Researcher: The target is a bacterial TNase-like domain-containing protein, with this sequence: MTRVTDGDTIQVKAGGTKTTVRLVGIDAPEVSRSKNQPGQPFGKAATKYLAALVLNKTVAIKSYGPDRYGRTLAEVVLDNRIVNIEMIQAGLSEGYRGKPASGLDMAPYRKAEEEAKAAKRGMWVLGEKYVSPRDWRRMKDQLTPDSLHTTGFERF

The starting minibinder is: LIKKLIEQYAAQIEAAFKLSKDPKTRKIFDEFFKENPKAKKVFDRYFSKGEDYEGYKEELSKEFKKIKKTGFIDDEFDEFDLLLAKAGLAQ

Co-folded model of the target and the binder:
Amino acid sequence: MTRVTDGDTIQVKAGGTKTTVRLVGIDAPEVSRSKNQPGQPFGKAATKYLAALVLNKTVAIKSYGPDRYGRTLAEVVLDNRIVNIEMIQAGLSEGYRGKPASGLDMAPYRKAEEEAKAAKRGMWVLGEKYVSPRDWRRMKDQLTPDSLHTTGFERF
Amino acid sequence: LIKKLIEQYAAQIEAAFKLSKDPKTRKIFDEFFKENPKAKKVFDRYFSKGEDYEGYKEELSKEFKKIKKTGFIDDEFDEFDLLLAKAGLAQ
């Protein structure tokens, strides 16, 4: 692992080739991309937590194909652990709300999210004030009508 | 968007206060503050007077104006977020 960009995106290097991996099945809190586009609570914490798990480590990548931006959708595996699920277990990501990647078993992801919510881990301490990353992105778009940023990480 | 951000951080601060008084998680707070003096500074700013939250509103408003201007949450807050995640895992 050479870089962690946010709580659901990393760069990996294999054989001199850099590949951007989007952690499949999860959606992490938004981090800020510009001075008028604030991130969510726990956005940087999710980034740091993921970095502590994977930075400078050799991981296995189980690919589920590219997303619409050309990033590799994948489960990141370290020591027989699925890092994607560990992000949810910590309460630093929610389960992806859209159509799951073909072939991905979302059941362990949903189970991990239910457990994190019940334990009020991480972002789940917010209770009724919780705003999903998807809804946060929509609210940012409404406040900056000339903005073309939908996620804040489109440059990768 | 600023109102939602304030609501979320207010909820976060209230949760941190609750967890800091819980014997199960208090050691995690103490160990974290030993390693993260910036996070302790944030905690002391908002929680040093027990259950009195009045002072944090002014400081939080200043931080949100800064966030709107810079686009980044203060490093002190992001360390604090990680503390809350670790404390939740310990429960």
């Amino acid at each position: 692992m050479t870089r962690v960009t946010d709580g659901d995106t990393i760069q990996v290097k294999a054989g001199g080739t850099k590949t951007t991996v989007r952690l499949v099945g999860i959606d992490a809190p938004e981090v800020s991309r510009s001075k008028n586009q604030p991130g969510q609570p726990f956005g940087k914490a999710a980034t740091k937590y993921l970095a502590a798990l994977v930075l400078n480590k050799t991981v296995a990548i189980k690919s589920y194909g590219p997303d619409r931006y050309g990033r590799t959708l994948a489960e990141v595996v370290l020591d027989n652990r699925i890092v994607n699920i560990e992000m949810i277990q910590a309460g630093l990501s929610e389960g992806y709300r859209g159509k799951p990647a073909s072939g991905l078993d979302m059941a362990p992801y949903r189970k991990a999210e239910e457990e994190a919510k019940a334990a009020k881990r991480g972002m789940w301490v917010l209770g009724e004030k919780y705003v999903s990353p998807r809804d946060w992105r929509r609210m940012k778009d409404q406040l900056t009508p000339d903005s073309l940023h939908t996620t804040g990480f489109e440059r990768f | 968007l600023i109102k939602k951000l304030i609501e979320q951080y207010a909820a976060q601060i209230e949760a941190a206060f609750k967890l800091s008084k819980d014997p199960k998680t208090r050691k995690i707070f103490d160990e974290f503050f030993k390693e993260n003096p910036k996070a302790k500074k944030v905690f002391d700013r908002y929680f040093s007077k027990g259950e009195d939250y009045e002072g944090y509103k002014e400081e939080l408003s200043k931080e949100f104006k800064k966030i709107k201007k810079t686009g980044f949450i203060d490093d002190e807050f992001d360390e604090f977020d990680l503390l809350l995640a670790k404390a939740g895992l310990a429960q």

Modeller: Every structure and outcome discussed here is computed, not measured.

Researcher: What does p.Gly88Glu do in the binder's helix 5?

Modeller: It ranks lower than the starting design, so it is dropped. Neither version has a reliable placement on the target, so contacts cannot explain the difference.

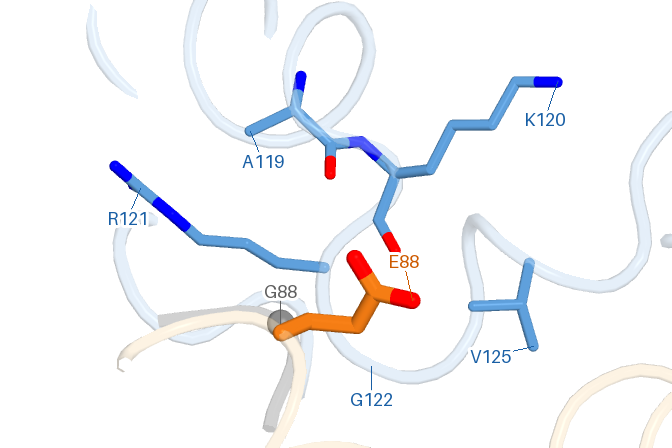
Binder mutation p.Gly88Glu near target Arg121 and Gly122, with the old side chain gray, the new one orange and target residues blue. Only one of the repeated predictions is pictured each time, with dashes for its possible hydrogen bonds; the text counts only contacts that most of the models share.

Researcher: What about p.Leu1Ile at the N-terminus, with p.Leu82Ile in helix 5?

Modeller: The prediction is essentially unchanged, and the starting design stays. Both mutations only move a branch within a hydrophobic side chain, and the binding position remains uncertain.

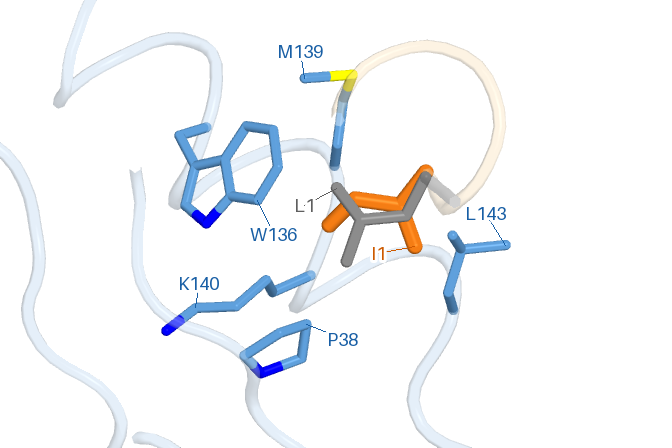
Binder mutation p.Leu1Ile near target Trp136, Met139 and Leu143.

Researcher: And p.Thr70Ser with p.Asp81Phe, both in helix 5?

Modeller: This mutant ranks about level with the start and is not kept. One mutation removes a methyl group and the other trades a charge for a ring, but without a dependable complex we learn little about either site.

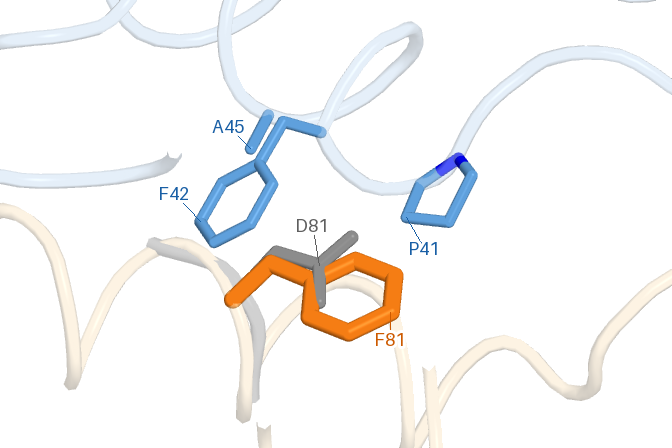
Binder mutation p.Asp81Phe near target Pro41, Phe42 and Ala45.

Researcher: How does p.Gln8Met in helix 1 fare with p.Ile67Glu in a loop?

Modeller: The pair comes out ahead in the prediction and becomes the best design so far. The binder now has a defined position, with Met8 nestled against target Pro41, Val131, Trp136 and Lys129. That largely nonpolar patch plausibly suits methionine better than glutamine's polar amide. Glu67 makes no consistent target contact, but it could act indirectly, so the credit cannot be divided.

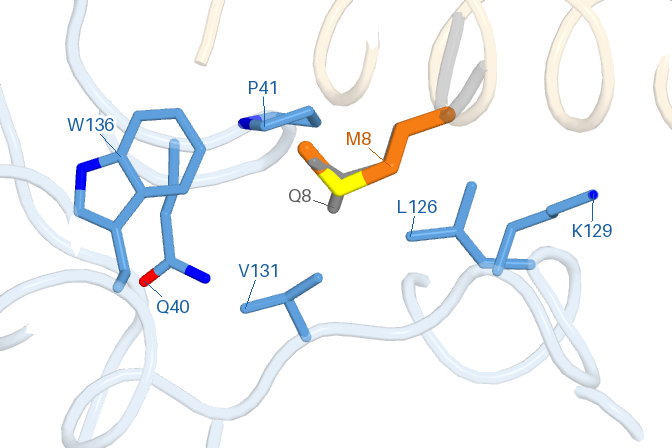
Binder mutation p.Gln8Met among target Pro41, Lys129, Val131 and Trp136.

Researcher: On that background, what does p.Asp81Met do?

Modeller: Predicted binding is weaker, so we set it aside. Binder Asp81 rests against target Phe42 and hydrogen-bonds to its backbone, whereas methionine keeps only the packing. Binder Gly71 and Asp74 also lose hydrogen bonds, while helix 1 trades some contacts. The longer side chain may be nudging helix 5 out of place.

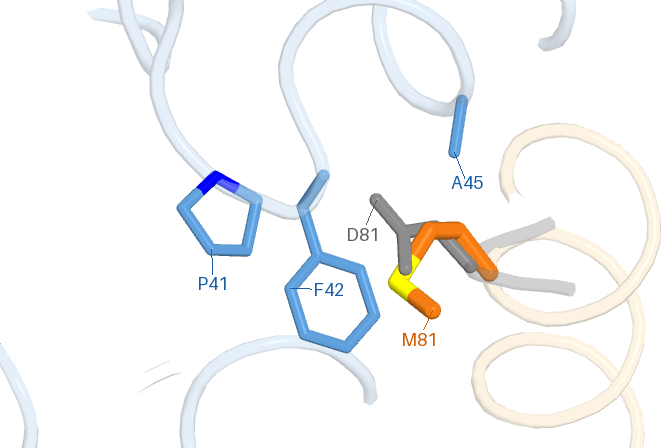
Binder mutation p.Asp81Met beside target Pro41, Phe42 and Ala45.

Researcher: Take p.Leu5Met in helix 1 together with p.Gly88Arg.

Modeller: The predicted effect is strongly negative, and both are discarded. Binder Leu5 sits against target Pro38, Pro41 and Trp136, and Gly88 just grazes target Arg121. The mutant has no reliable placement. Methionine may fit less snugly, or the new arginine may crowd and repel Arg121; the pair cannot tell us which.

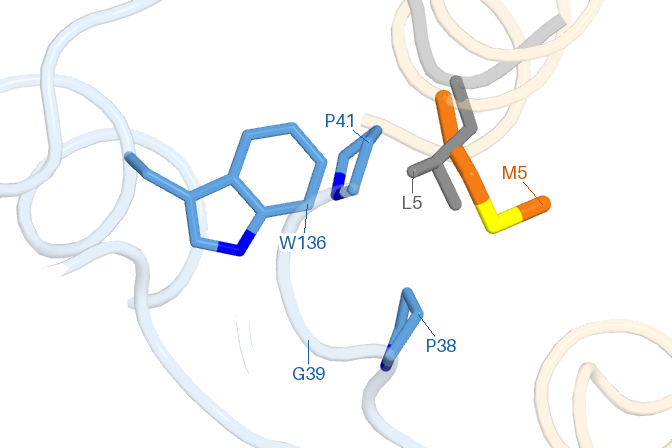
Binder mutation p.Leu5Met near target Pro38, Pro41 and Trp136.

Researcher: What happens with p.Leu5Glu and p.Glu7Lys in helix 1?

Modeller: That mutant ranks far lower and is dropped, its position on the target no longer clear. Glu5 would bring a charge to the nonpolar rings that leucine covers. Binder Glu7 only brushes target Lys129, but lysine there would put like charges close. Either could contribute.

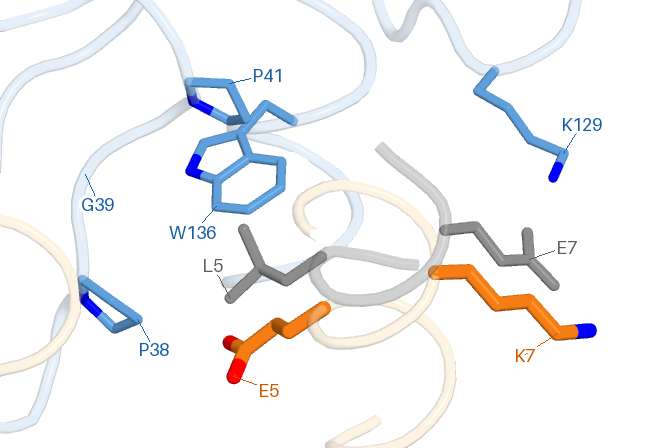
Binder mutations p.Leu5Glu and p.Glu7Lys near target Pro38, Pro41, Lys129 and Trp136.

Researcher: And p.Ile73Val in helix 5?

Modeller: It is predicted to impair binding, so isoleucine stays. Binder Ile73 lightly touches target Pro38, and the shorter valine makes no lasting contact. Hydrogen bonds from binder Gly71 to target Lys35 and from binder Asp74 to target Gly39 vanish too, suggesting that isoleucine helps position its neighbours.

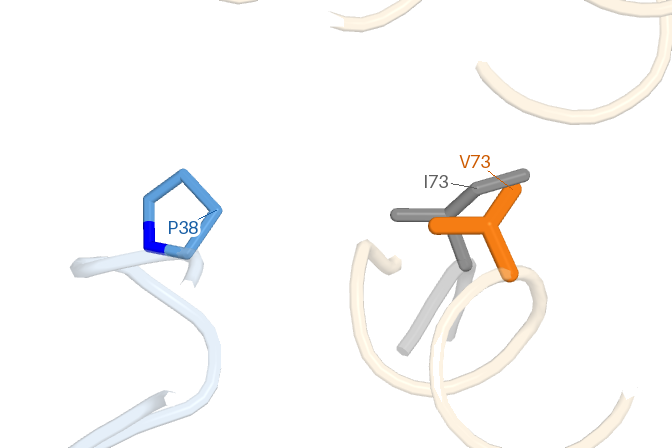
Binder mutation p.Ile73Val near target Pro38.

Researcher: Next door, what about p.Asp74Glu?

Modeller: The predicted effect is neutral, and aspartate stays. Both acids hydrogen-bond to the backbone of target Gly39 and lie against target Lys44, though glutamate packs with Gly39 instead of Pro38. Gains and losses elsewhere appear to cancel, so the extra length seems tolerable.

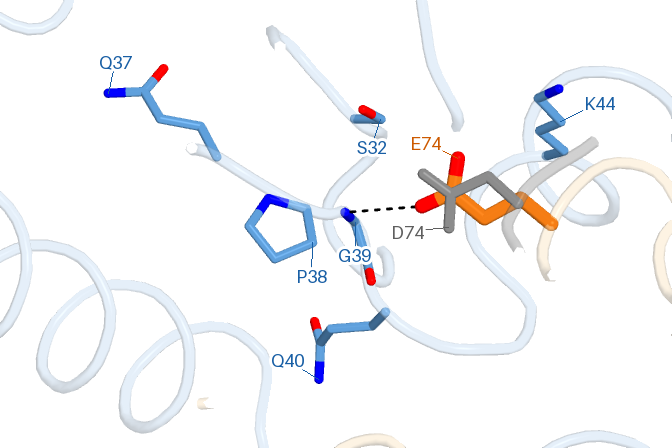
Binder mutation p.Asp74Glu beside target Pro38, Gly39 and Lys44.

Researcher: How does p.Tyr9Glu in helix 1 do?

Modeller: It comes out far behind in the prediction and is rejected. Binder Tyr9 leans on target Pro41, and with glutamate the complex becomes uncertain. Aromatic rings pack well against proline, which a carboxylate probably cannot imitate. The tyrosine may also support the binder's own fold.

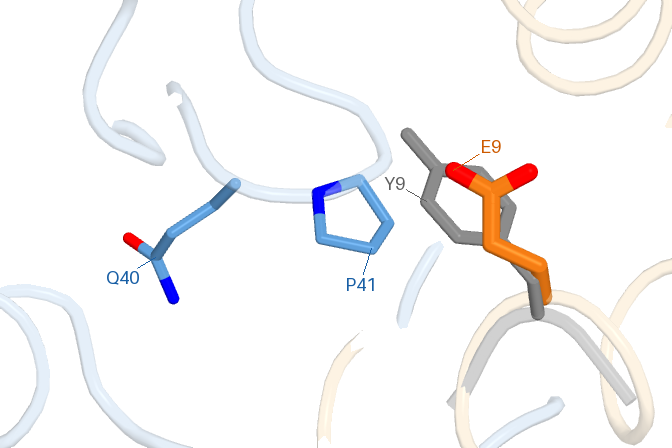
Binder mutation p.Tyr9Glu near target Gln40 and Pro41.

Researcher: Consider p.Tyr53Trp in helix 4 with p.Gly71Glu in helix 5.

Modeller: Predicted binding is much weaker, so neither is kept. Binder Tyr53 contacts target Lys129, and binder Gly71 forms a backbone-to-backbone hydrogen bond with target Lys35. The mutant has no dependable placement. A side chain at 71 might obstruct that close approach, though the bulkier tryptophan could also be responsible.

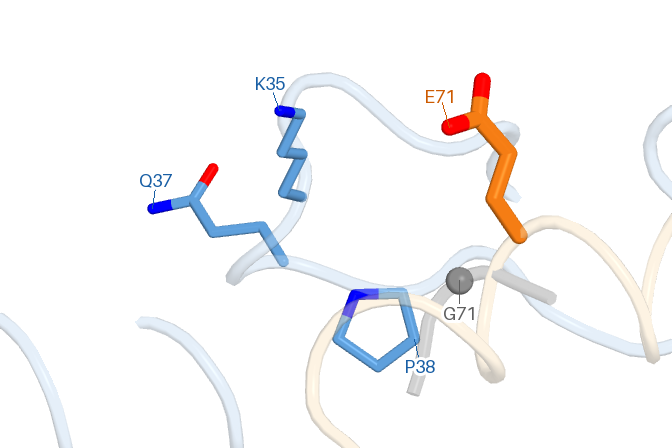
Binder mutation p.Gly71Glu near target Lys35, Gln37 and Pro38.

Researcher: What does p.Ala85Gly do in helix 5?

Modeller: It ranks about the same, and alanine is retained. Binder Ala85 touches target Leu92, while glycine only skims target Phe42 and Ala45. Helix 1 rearranges its contacts, gaining a salt bridge from binder Glu14 to target Lys129, which may help offset the lost methyl group.

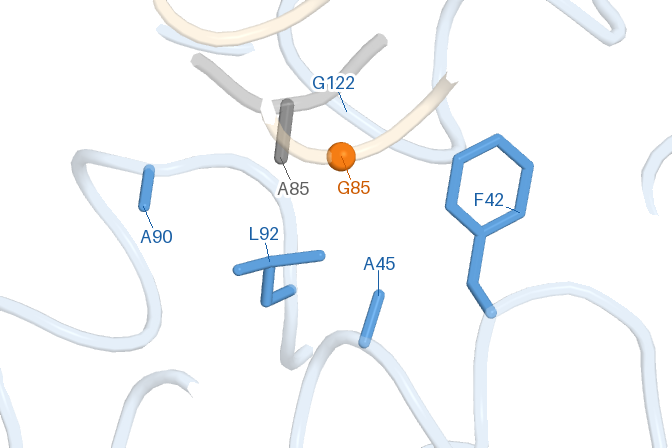
Binder mutation p.Ala85Gly near target Phe42, Ala45 and Leu92.

Researcher: And p.Asp81Ala?

Modeller: This is predicted to improve binding and gives the best design so far. Alanine still meets target Phe42, though aspartate's hydrogen bond is gone and binder Leu82 loses contact with target Lys48. Since methionine ranks lower here, I infer that this spot favors a small nonpolar group, which avoids both bulk and the cost of burying a charge.

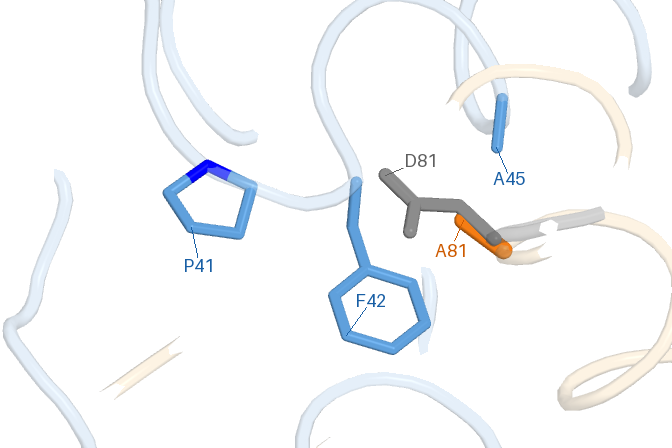
Binder mutation p.Asp81Ala beside target Pro41, Phe42 and Ala45.

Researcher: From there, what about p.Lys3Leu and p.Lys4Leu in helix 1?

Modeller: The predicted effect is negative, so both lysines remain. Binder position 3 has no regular target contact either way, and Leu4 meets target Val131 and Met139 just as Lys4 does. Lysine's hydrocarbon stem may already supply that packing. Binder Leu5 loses target Pro41 and binder Lys69 loses target Asn36, but the local contacts do not explain why.

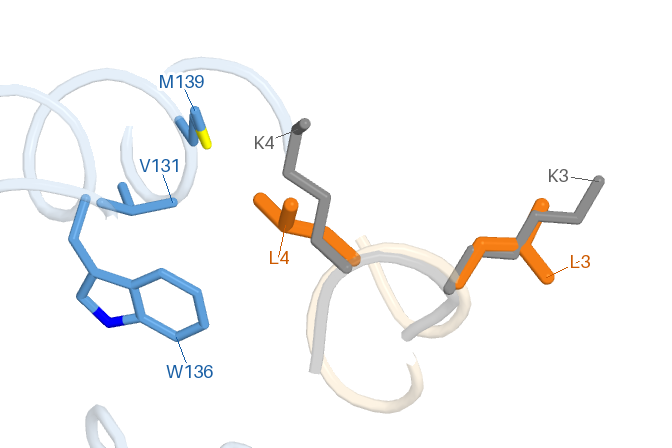
Binder mutations p.Lys4Leu and p.Lys3Leu near target Val131, Trp136 and Met139.

Researcher: How do p.Met8Arg and p.Tyr9Thr fare together?

Modeller: They rank much lower and are discarded, with the binding position again unresolved. Both original residues cover target Pro41. Arginine would carry positive charge into Met8's nonpolar patch beside target Lys129, and threonine lacks tyrosine's ring. Both are plausible causes.

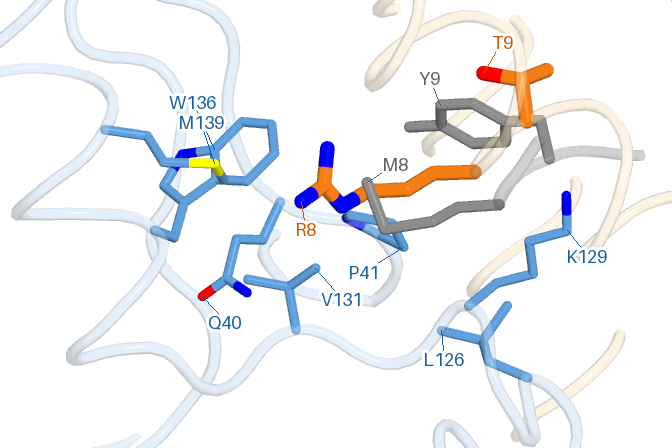
Binder mutations p.Met8Arg and p.Tyr9Thr near target Pro41, Lys129, Val131 and Trp136.

Researcher: What about p.Phe47Lys in helix 3 with p.Ala85Val?

Modeller: Predicted binding is stronger, making this the best design so far. Where binder Ala85 reaches only target Leu92, valine also meets Phe42 and Tyr49, and binder Leu82 gains target Ala45 and Lys48. Fuller hydrophobic packing is a likely reason. Binder position 47 makes no steady target contact before or after, but its contribution cannot be separated.

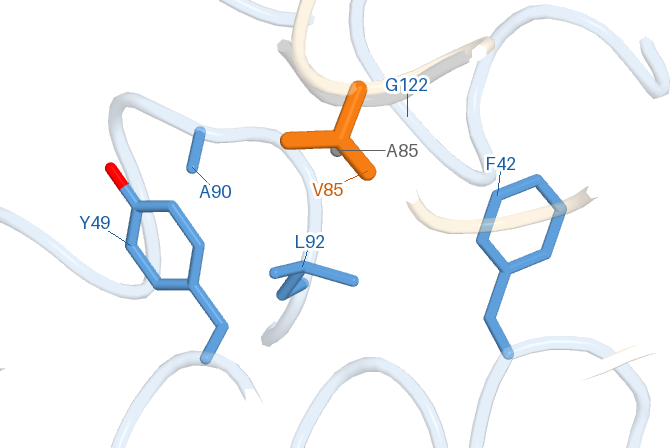
Binder mutation p.Ala85Val among target Phe42, Tyr49 and Leu92.

Researcher: On that design, what does p.Asp74Gln do?

Modeller: It comes out behind in the prediction, so aspartate stays. Glutamine keeps the contact with target Pro38 but loses target Lys44 and the hydrogen bond to Gly39. Binder Met8 also slips from target Lys129 and Trp136. Because similarly sized glutamate is tolerated on an earlier background, the negative charge probably matters.

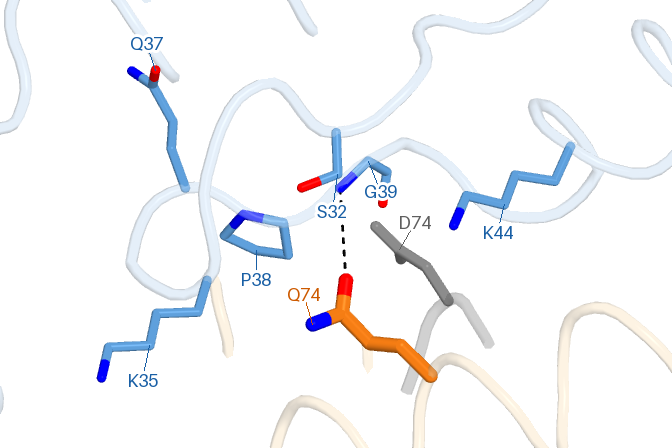
Binder mutation p.Asp74Gln near target Pro38, Gly39 and Lys44.

Researcher: And p.Leu5Phe?

Modeller: It ranks lower and is not adopted. Phenylalanine keeps target Pro38 and Trp136 but exchanges Pro41 for Gly39. Binder Lys4 and Met8 each lose a contact, and Asp74 loses its hydrogen bond. The ring may be too bulky, which suggests that shape matters here as well as hydrophobicity.

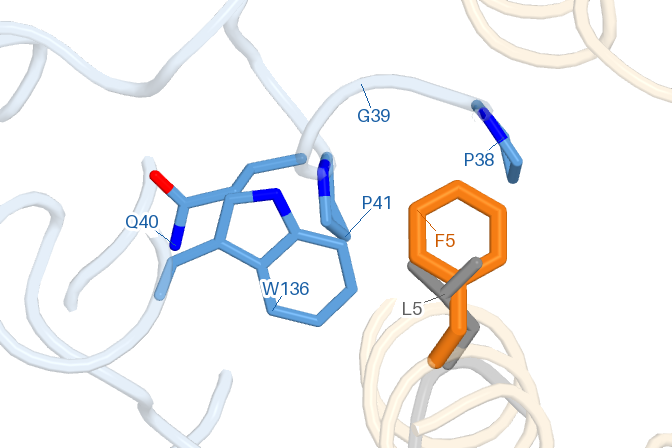
Binder mutation p.Leu5Phe among target Pro38, Gly39, Pro41 and Trp136.

Researcher: Which design is best overall?

Modeller: The one carrying p.Gln8Met, p.Phe47Lys, p.Ile67Glu, p.Asp81Ala and p.Ala85Val. It ranks far higher than the start, with a confidently predicted interface. Its sequence is: LIKKLIEMYAAQIEAAFKLSKDPKTRKIFDEFFKENPKAKKVFDRYKSKGEDYEGYKEELSKEFKKEKKTGFIDDEFDEFALLLVKAGLAQ

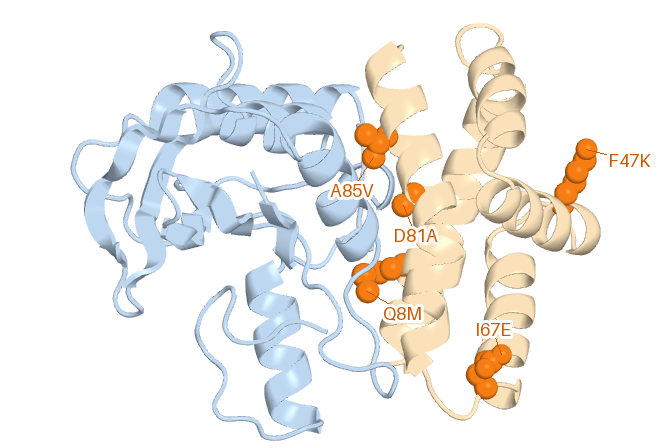
The final complex, with the target pale blue, the binder pale orange and side chains that differ from the start as orange spheres.

Researcher: What does this target want from a binder?

Modeller: The predictions favor two hydrophobic contact areas with a polar stretch alongside. In binder helix 1, Leu5, Met8 and Tyr9 cover the target surface formed by Pro38, Pro41, Val131 and Trp136. In helix 5, small Ala81 and Leu84 meet target Phe42, while Leu82, Val85 and Leu89 gather around target Tyr49, with Val85 also reaching Leu92.

For the polar stretch, they favor an acid at binder position 74, hydrogen-bonded to target Gly39. Binder Asp75 and Asp78 form modelled salt bridges with target Lys44 and Lys48 respectively, though neither is varied here. Binder Thr70 and Gly71 hydrogen-bond to the backbone of the target's Lys35–Asn36 loop.

The predictions argue against glutamate at binder position 9, phenylalanine at 5, methionine at 81, valine at 73 and glutamine at 74. Charges at 5 or 8 and a side chain at 71 also look risky, but that evidence comes only from paired mutations.